# Nanobody side chains at a Thoeris anti-defense 2-like surface

This site on the Thoeris anti-defense 2-like domain-containing protein posed a problem of mixed chemistry. Valines and aromatic rings lay among charged side chains and loop backbone, so a binder had to cover nonpolar surface without stranding the polar groups beside it.

Target sequence: MTFSKAFEEVKHGKAMRLPQWNKDVSIKAQYPDEHSKMTAPYLYVESRFGRVPWKETNIELFSNDWEVVNDG

Starting nanobody (VHH): ELQLVESGGGLVQAGGSLTVSCAASGRTSSILAMGWSRQAPGKERELVAGISSGGRTDYADTVKGRFTISRDNAKNTLYLQMNSLKPEDTAMYYCAKLLRDYSDYLKYYWGQGTQVTVSG

Structure prediction before any mutation:
């Protein structure tokens, strides 16, 4: 599916990934929760070694091979 | 290209301590996360410890409180300090780093491993 379609699912609590990535690597959304530390929502890379903010590439954004996966 | 070389493995008595390290060379920019896994004979590779580019650390429950992951970004080196070692810690210890390959796909790059053997 397109990035746009996968991203809608991610905004509703799913994760998305490209098939070429290692199996446990995915993109998830983090929403601001409580007031005193509010930040804008952002996308992050989930991996076995931790989470990092996602710095996307044009190859990723223009891909049609996105898969939606359950967060759990 | 990224090359990872583990070192510091060896034979140690139960209750002892050991530090293993992982030196990276070649393409070392844009590393997103890194960590240690281990594999005992006849078992699957298991996560030991991870550290993100932001410095957050996570540990497997079996090593929490005994092992400490750290890094030296100036030397491109990842460390695992292992204290209060037990025979069940005997394994090949592998370092890995998450980064983009030449096609911008997110991939783990693994070292060849260093053997840690705990006797007693």

Residues are numbered sequentially along each chain, without an antibody numbering scheme. Every replacement was in the binder, and each mutant was made from and compared with the best design so far. All structures and outcomes were computed, and none was confirmed by experiment.

## CDR1 on the strands and CDR3 at the helix

With L32M, the binder was predicted to grip the target about as well as before. In CDR1, leucine had rested against the target's strand residues V45 and V52, whereas methionine kept only V52. The contact with V45 apparently mattered little here, and leucine stayed.

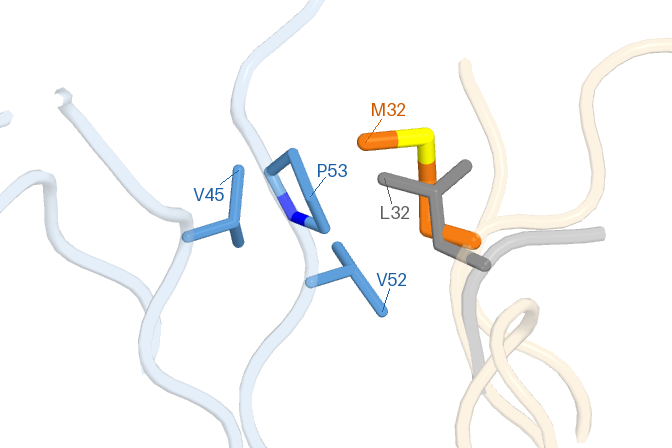
L32M near target V45, V52 and P53, with the old side chain gray, the new one orange and target residues blue. Each close-up shows one of several predicted models, with close polar atoms joined by dashes; the text counts only contacts that most of the models share.

In silico, the R100H mutant's affinity declined relative to the starting design. This CDR3 arginine had hydrogen-bonded to the backbone of target K55, lain against T57 and formed a salt bridge with E60. Histidine gave no reliable binding geometry, plausibly because a shorter, mostly neutral side chain could not span those partners.

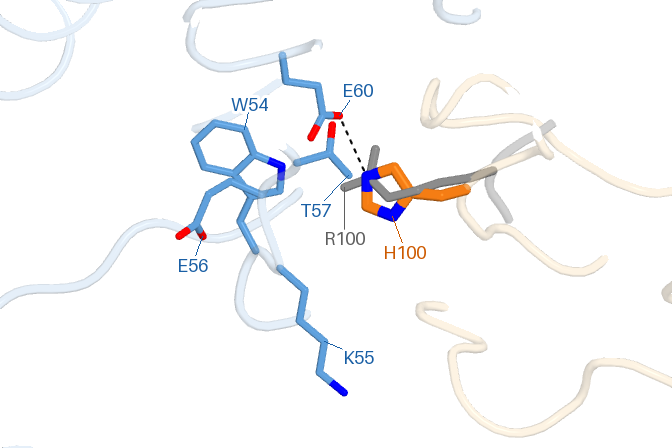
R100H alongside target K55, T57 and E60.

## CDR2 along the target's R48 to V52 stretch

In the D58N mutant, predicted recognition of the target was better. The CDR2 aspartate had no stable partner, but asparagine hydrogen-bonded to the backbone of target R48. An amide can donate a hydrogen bond where a carboxylate cannot, which may explain the gain, although binder L106 lost its backbone bond to target N22. D58N was carried forward.

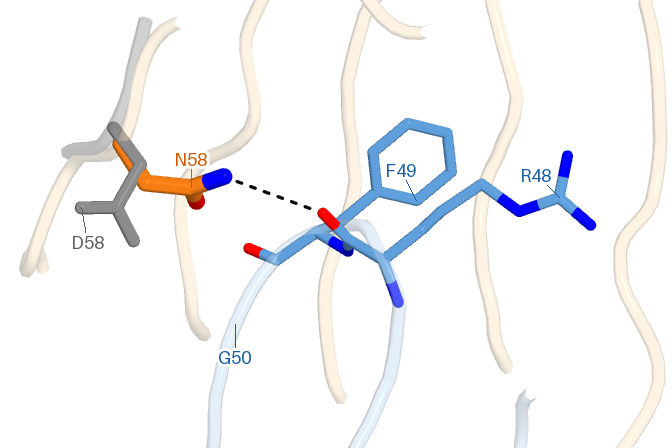
D58N beside target R48, F49 and G50.

With S53R, the modelled grip was about the same. Serine at this CDR2 position only grazed target V52, and arginine did no more. The added length and positive charge found no evident partner, so serine remained.

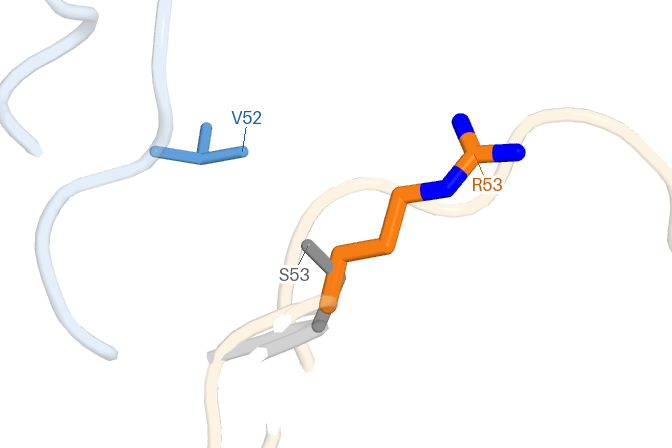
S53R with target V52.

## CDR3 between the helix and the nonpolar patch

The computed affinity of the S103D mutant was on par with the best design so far. Both side chains at this CDR3 position merely brushed target I59, suggesting that the new charge stayed largely in solvent. Binder K107 lost its hydrogen bond to the backbone of target Q20 at no apparent cost. The replacement was not kept.

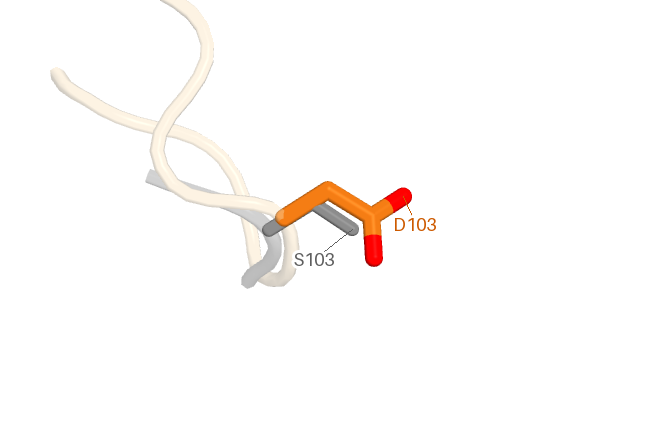
S103D, with no target residue near enough to be drawn.

In the L106V mutant, predicted recognition was far poorer. The CDR3 leucine had nestled against target W21, V25 and V45, and with valine the complex could not be modelled with confidence. Valine is also nonpolar, but it is shorter and branches next to the backbone, so it may have both fallen short of the patch and strained the loop.

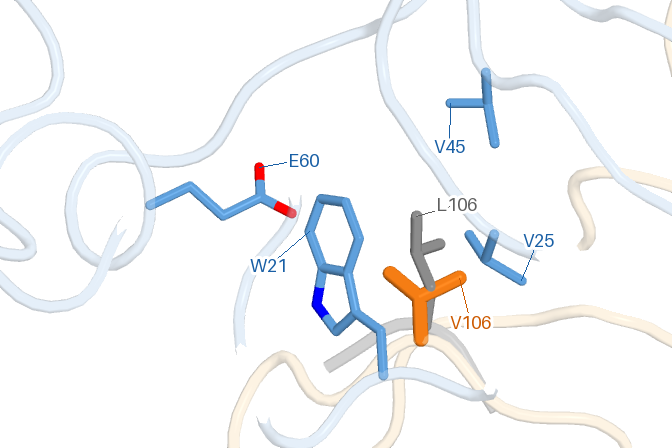
L106V among target W21, V25 and V45.

## CDR2 over the target's G50 and V52

With S52T, the binder was predicted to grip better. In the best design so far, this CDR2 serine only skimmed target F49, R51 and V52, while threonine settled against G50 and V52. Its extra methyl group probably filled a small gap. Binder N58 also gained a hydrogen bond to the backbone of target F49, and binder L106 recovered its backbone bond to target N22. S52T was kept along with D58N.

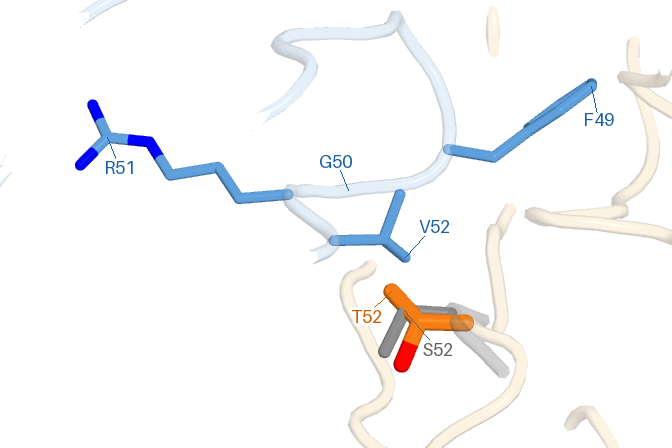
S52T facing target F49, G50, R51 and V52.

In silico, the T52V mutant's affinity roughly matched that of the threonine design. The binder's new valine still lay against target G50, though it lost the close contact with target V52. Valine resembles threonine in shape but has no hydroxyl, so a small branched side chain seemed to matter more than polarity. Threonine stayed.

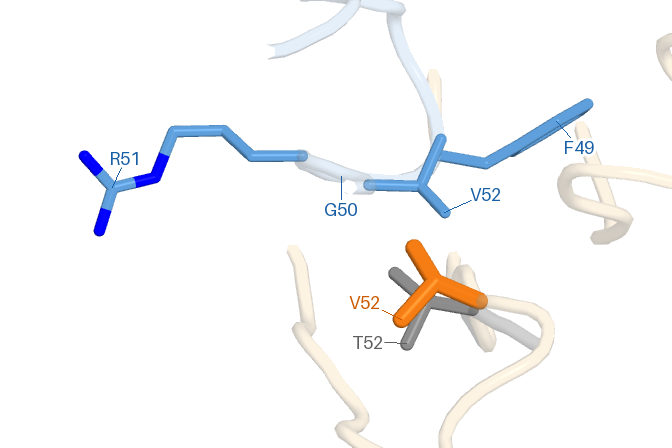
Binder T52V facing target F49, G50, R51 and V52.

## CDR3 near I59 and CDR2 near V52 of the target

In the S103W mutant, predicted recognition was intact but no better. Even a large indole made only glancing contact with target I59, as serine had. Together with the aspartate result, this suggested that binder position 103 lay at the rim, with room for very different side chains. Serine was retained.

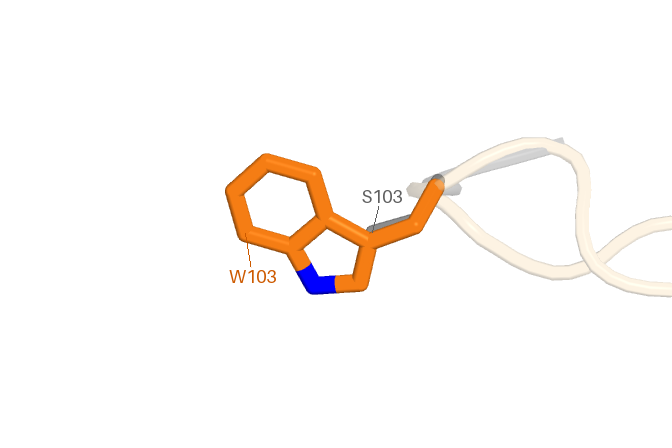
S103W, with no target residue within drawing distance.

With S53R, now on the background containing S52T, the modelled grip was again about the same. Arginine gave up serine's faint contact with target V52 without finding a steady partner, and binder A33 no longer rested on target F49. Position 53 appeared to contribute little, and the replacement was left out.

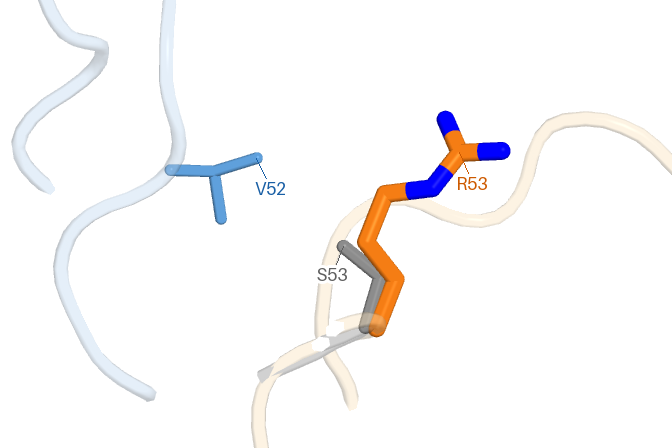
S53R on the S52T+D58N background, with target V52.

## CDR3 across the target's loops and helix

The L106G mutant's computed affinity fell below that of the best design so far. Glycine preserved the backbone bond to target N22 but had no side chain to cover W21, V25 and V45. Binder L32 and L98 picked up target V45 and V25, respectively, and binder Y105 gained a backbone hydrogen bond to target W21. However, binder R100 and D104 lost their packing against target T57, and the salt bridge to E60 broke. Flexibility may have allowed partial compensation that valine did not, but leucine was still preferred.

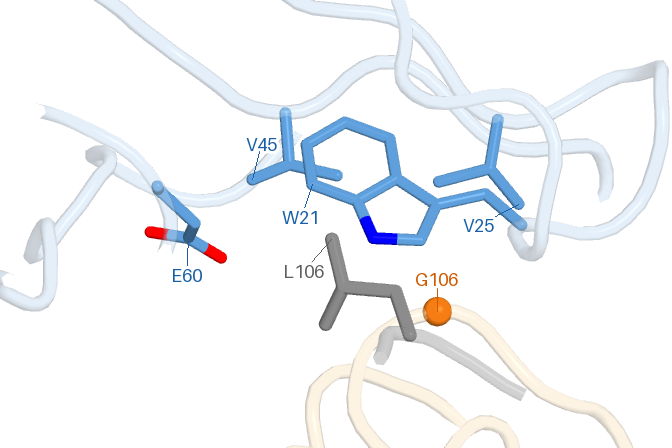
L106G with target W21, V25, V45 and E60.

In the D104N mutant, predicted recognition was better. Asparagine kept the aspartate's packing against target T57 and I59 and added a hydrogen bond to T57, while binder L32 came back against target V45. The amide offered a donor in nearly the same shape, and removing a negative charge near target E60 may also have helped. D104N joined S52T+D58N in the best design so far.

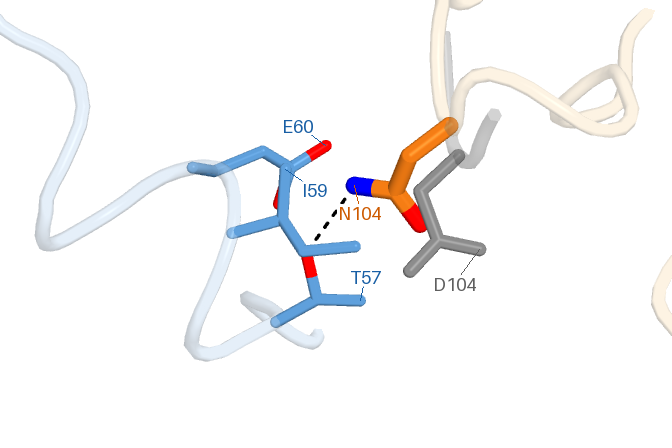
D104N next to target T57, I59 and E60.

With Y108H, the binder was predicted to grip far worse. This CDR3 tyrosine had bridged target loops, lying against N22, D24, V25, R48 and F49 and hydrogen-bonding to D24 and the R48 backbone. Histidine kept the position's backbone bond to target N22 and added a side-chain bond there, but packed only against N22 and F49. Binder L32 also lost target V45. The smaller ring apparently could not match the reach of the phenol.

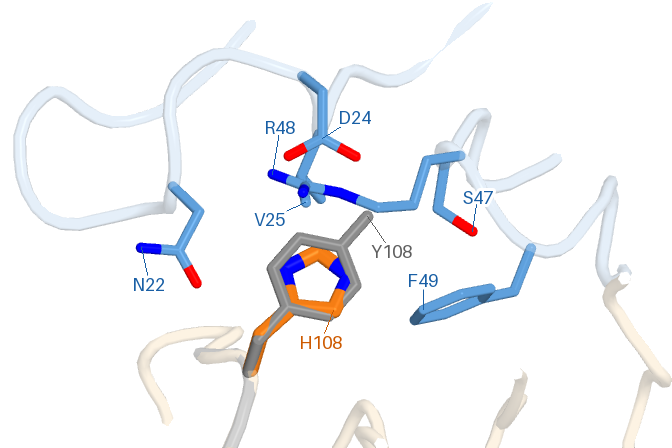
Y108H amid target N22, D24, V25, R48 and F49.

In silico, the Y108T mutant's affinity also dropped steeply. Threonine bonded to target N22 through backbone and side chain but retained none of the ring's packing. Binder Y105 gained contact with target L18 and I59, while binder N104 lost target I59 and its bond to T57, and binder L32 lost target V45. A hydroxyl so close to the backbone was evidently no substitute for one at the end of a ring, and tyrosine stayed.

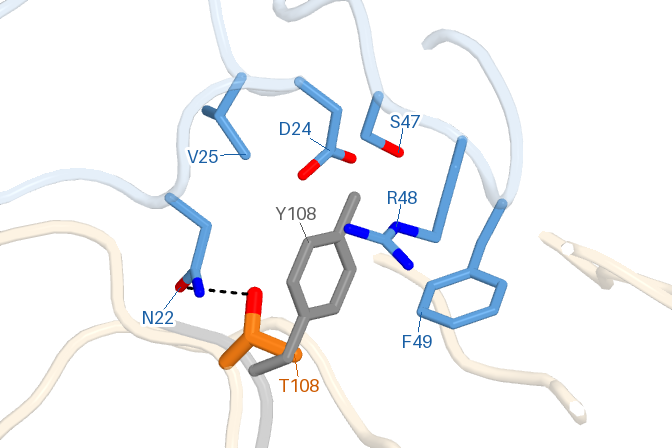
Y108T amid target N22, D24, V25, R48 and F49.

In the N104G mutant, predicted recognition was poorer. Asparagine's hydrogen bond to target T57 and its packing against T57 and I59 disappeared, leaving glycine in marginal contact with E60. Binder Y105 again met target L18 and I59, but binder L32 lost target V45 and binder L106 lost its backbone bond to target N22. Since glycine is neutral too, asparagine probably contributed more than the absence of charge.

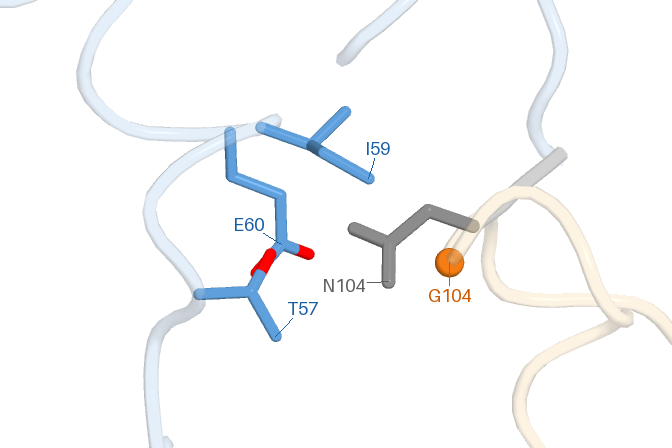
N104G next to target T57, I59 and E60.

With R100N, the modelled grip was far weaker. Asparagine scarcely reached target K55, T57 and E60, all of which arginine had engaged. Elsewhere, binder N104 and L106 lost their hydrogen bonds to target T57 and N22, and binder L32 left target V45. A short, neutral amide could not form the salt bridge, and its loss may have loosened the rest of CDR3.

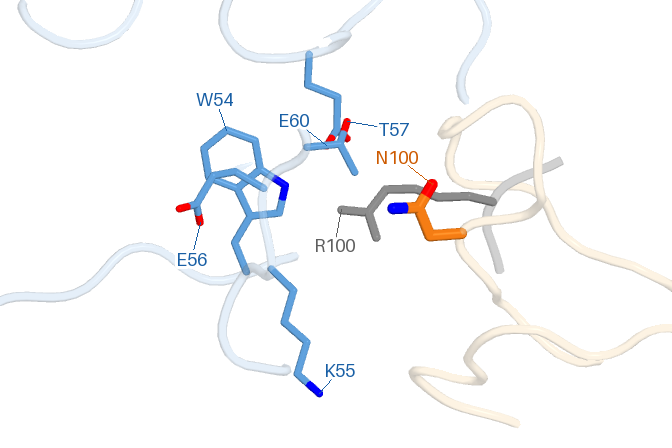
R100N alongside target K55, T57 and E60.

The K107H mutant's computed affinity declined relative to the best design so far. Lysine and histidine at this CDR3 position both hydrogen-bonded to the backbone of target Q20, so the contacts did not explain the difference. Lysine was retained.

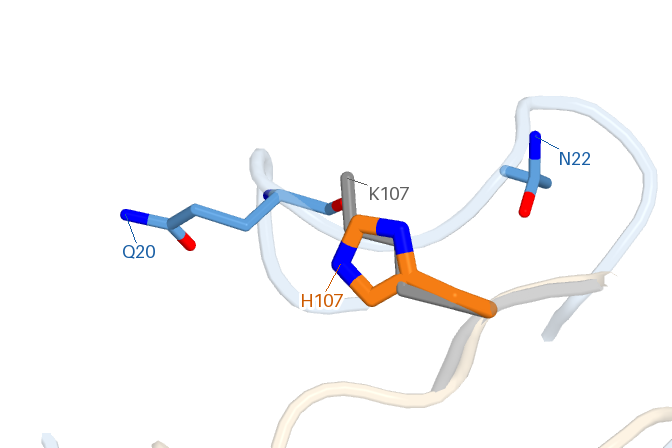
K107H near target Q20 and N22.

## CDR1 beside F49 and CDR3 beside E60 of the target

In the G35M mutant, predicted recognition was far poorer. The CDR1 glycine had lain just within reach of target F49, a residue also contacted by binder A33, L47, A96 and Y108. With methionine, no dependable placement of the binder emerged. The likeliest reading was that the new side chain occupied space needed by the target's phenyl ring.

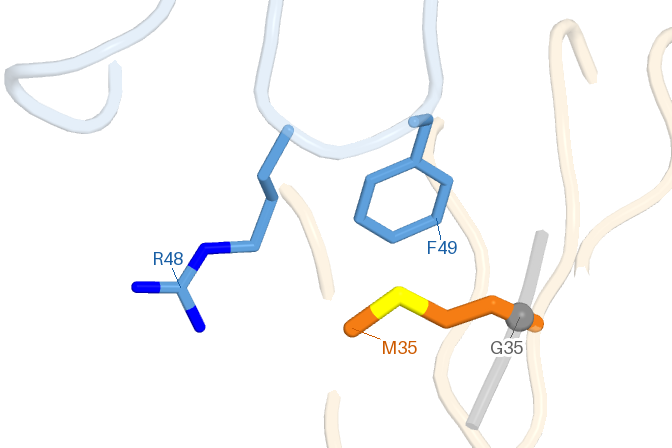
G35M beside target R48 and F49.

With R100H, now on the S52T+D58N+D104N background, the binder was predicted to grip far worse. Histidine lay against target T57 and hydrogen-bonded to E60, but lacked arginine's salt bridge and its bond to the K55 backbone. Binder N104 traded its side-chain bond to target T57 for a backbone one, and binder Y105 gained target L18 and I59. Binder L32 lost target V45, and binder L106 lost its bond to target N22. All the replacements at position 100 pointed to a need for arginine's length, its charge or both.

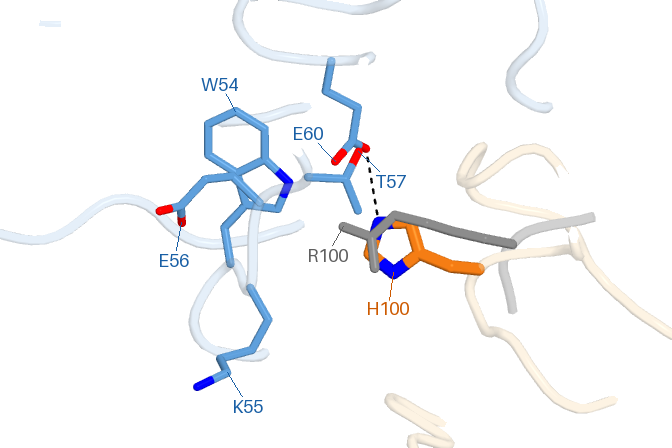
R100H on the S52T+D58N+D104N background, with target K55, T57 and E60.

## The whole interface

The best design overall was S52T+D58N+D104N. It was predicted to bind far better than the start, and its interface was modelled with confidence.

Its sequence: ELQLVESGGGLVQAGGSLTVSCAASGRTSSILAMGWSRQAPGKERELVAGITSGGRTNYADTVKGRFTISRDNAKNTLYLQMNSLKPEDTAMYYCAKLLRDYSNYLKYYWGQGTQVTVSG

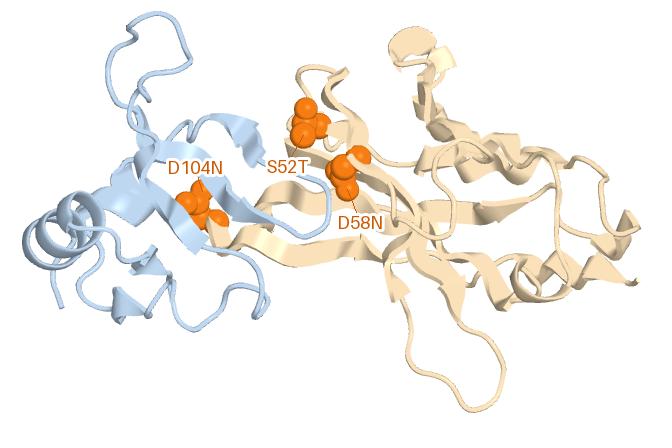
The final complex, with the target pale blue, the binder pale orange and the side chains of S52T+D58N+D104N as orange spheres.

The predictions favored an interface carried mainly by CDR3. They called for a long, positive arginine at binder position 100 to span target K55, T57 and E60, a leucine at 106 to cover target W21, V25 and V45, and a tyrosine at 108 to bridge the target's D24 and R48 loops. Around these anchors, they preferred asparagine over aspartate at binder positions 58 and 104, where it hydrogen-bonded to the target's F49 backbone and T57, and a small branched residue at 52, with threonine and valine about equal.

The replacements tried at binder positions 32, 53 and 103 made little predicted difference. The changes that the predictions argued against were shorter side chains at 100, 106 or 108, glycine at 104, histidine in place of lysine at 107, and bulk at 35, where glycine appeared to leave room for the target's F49.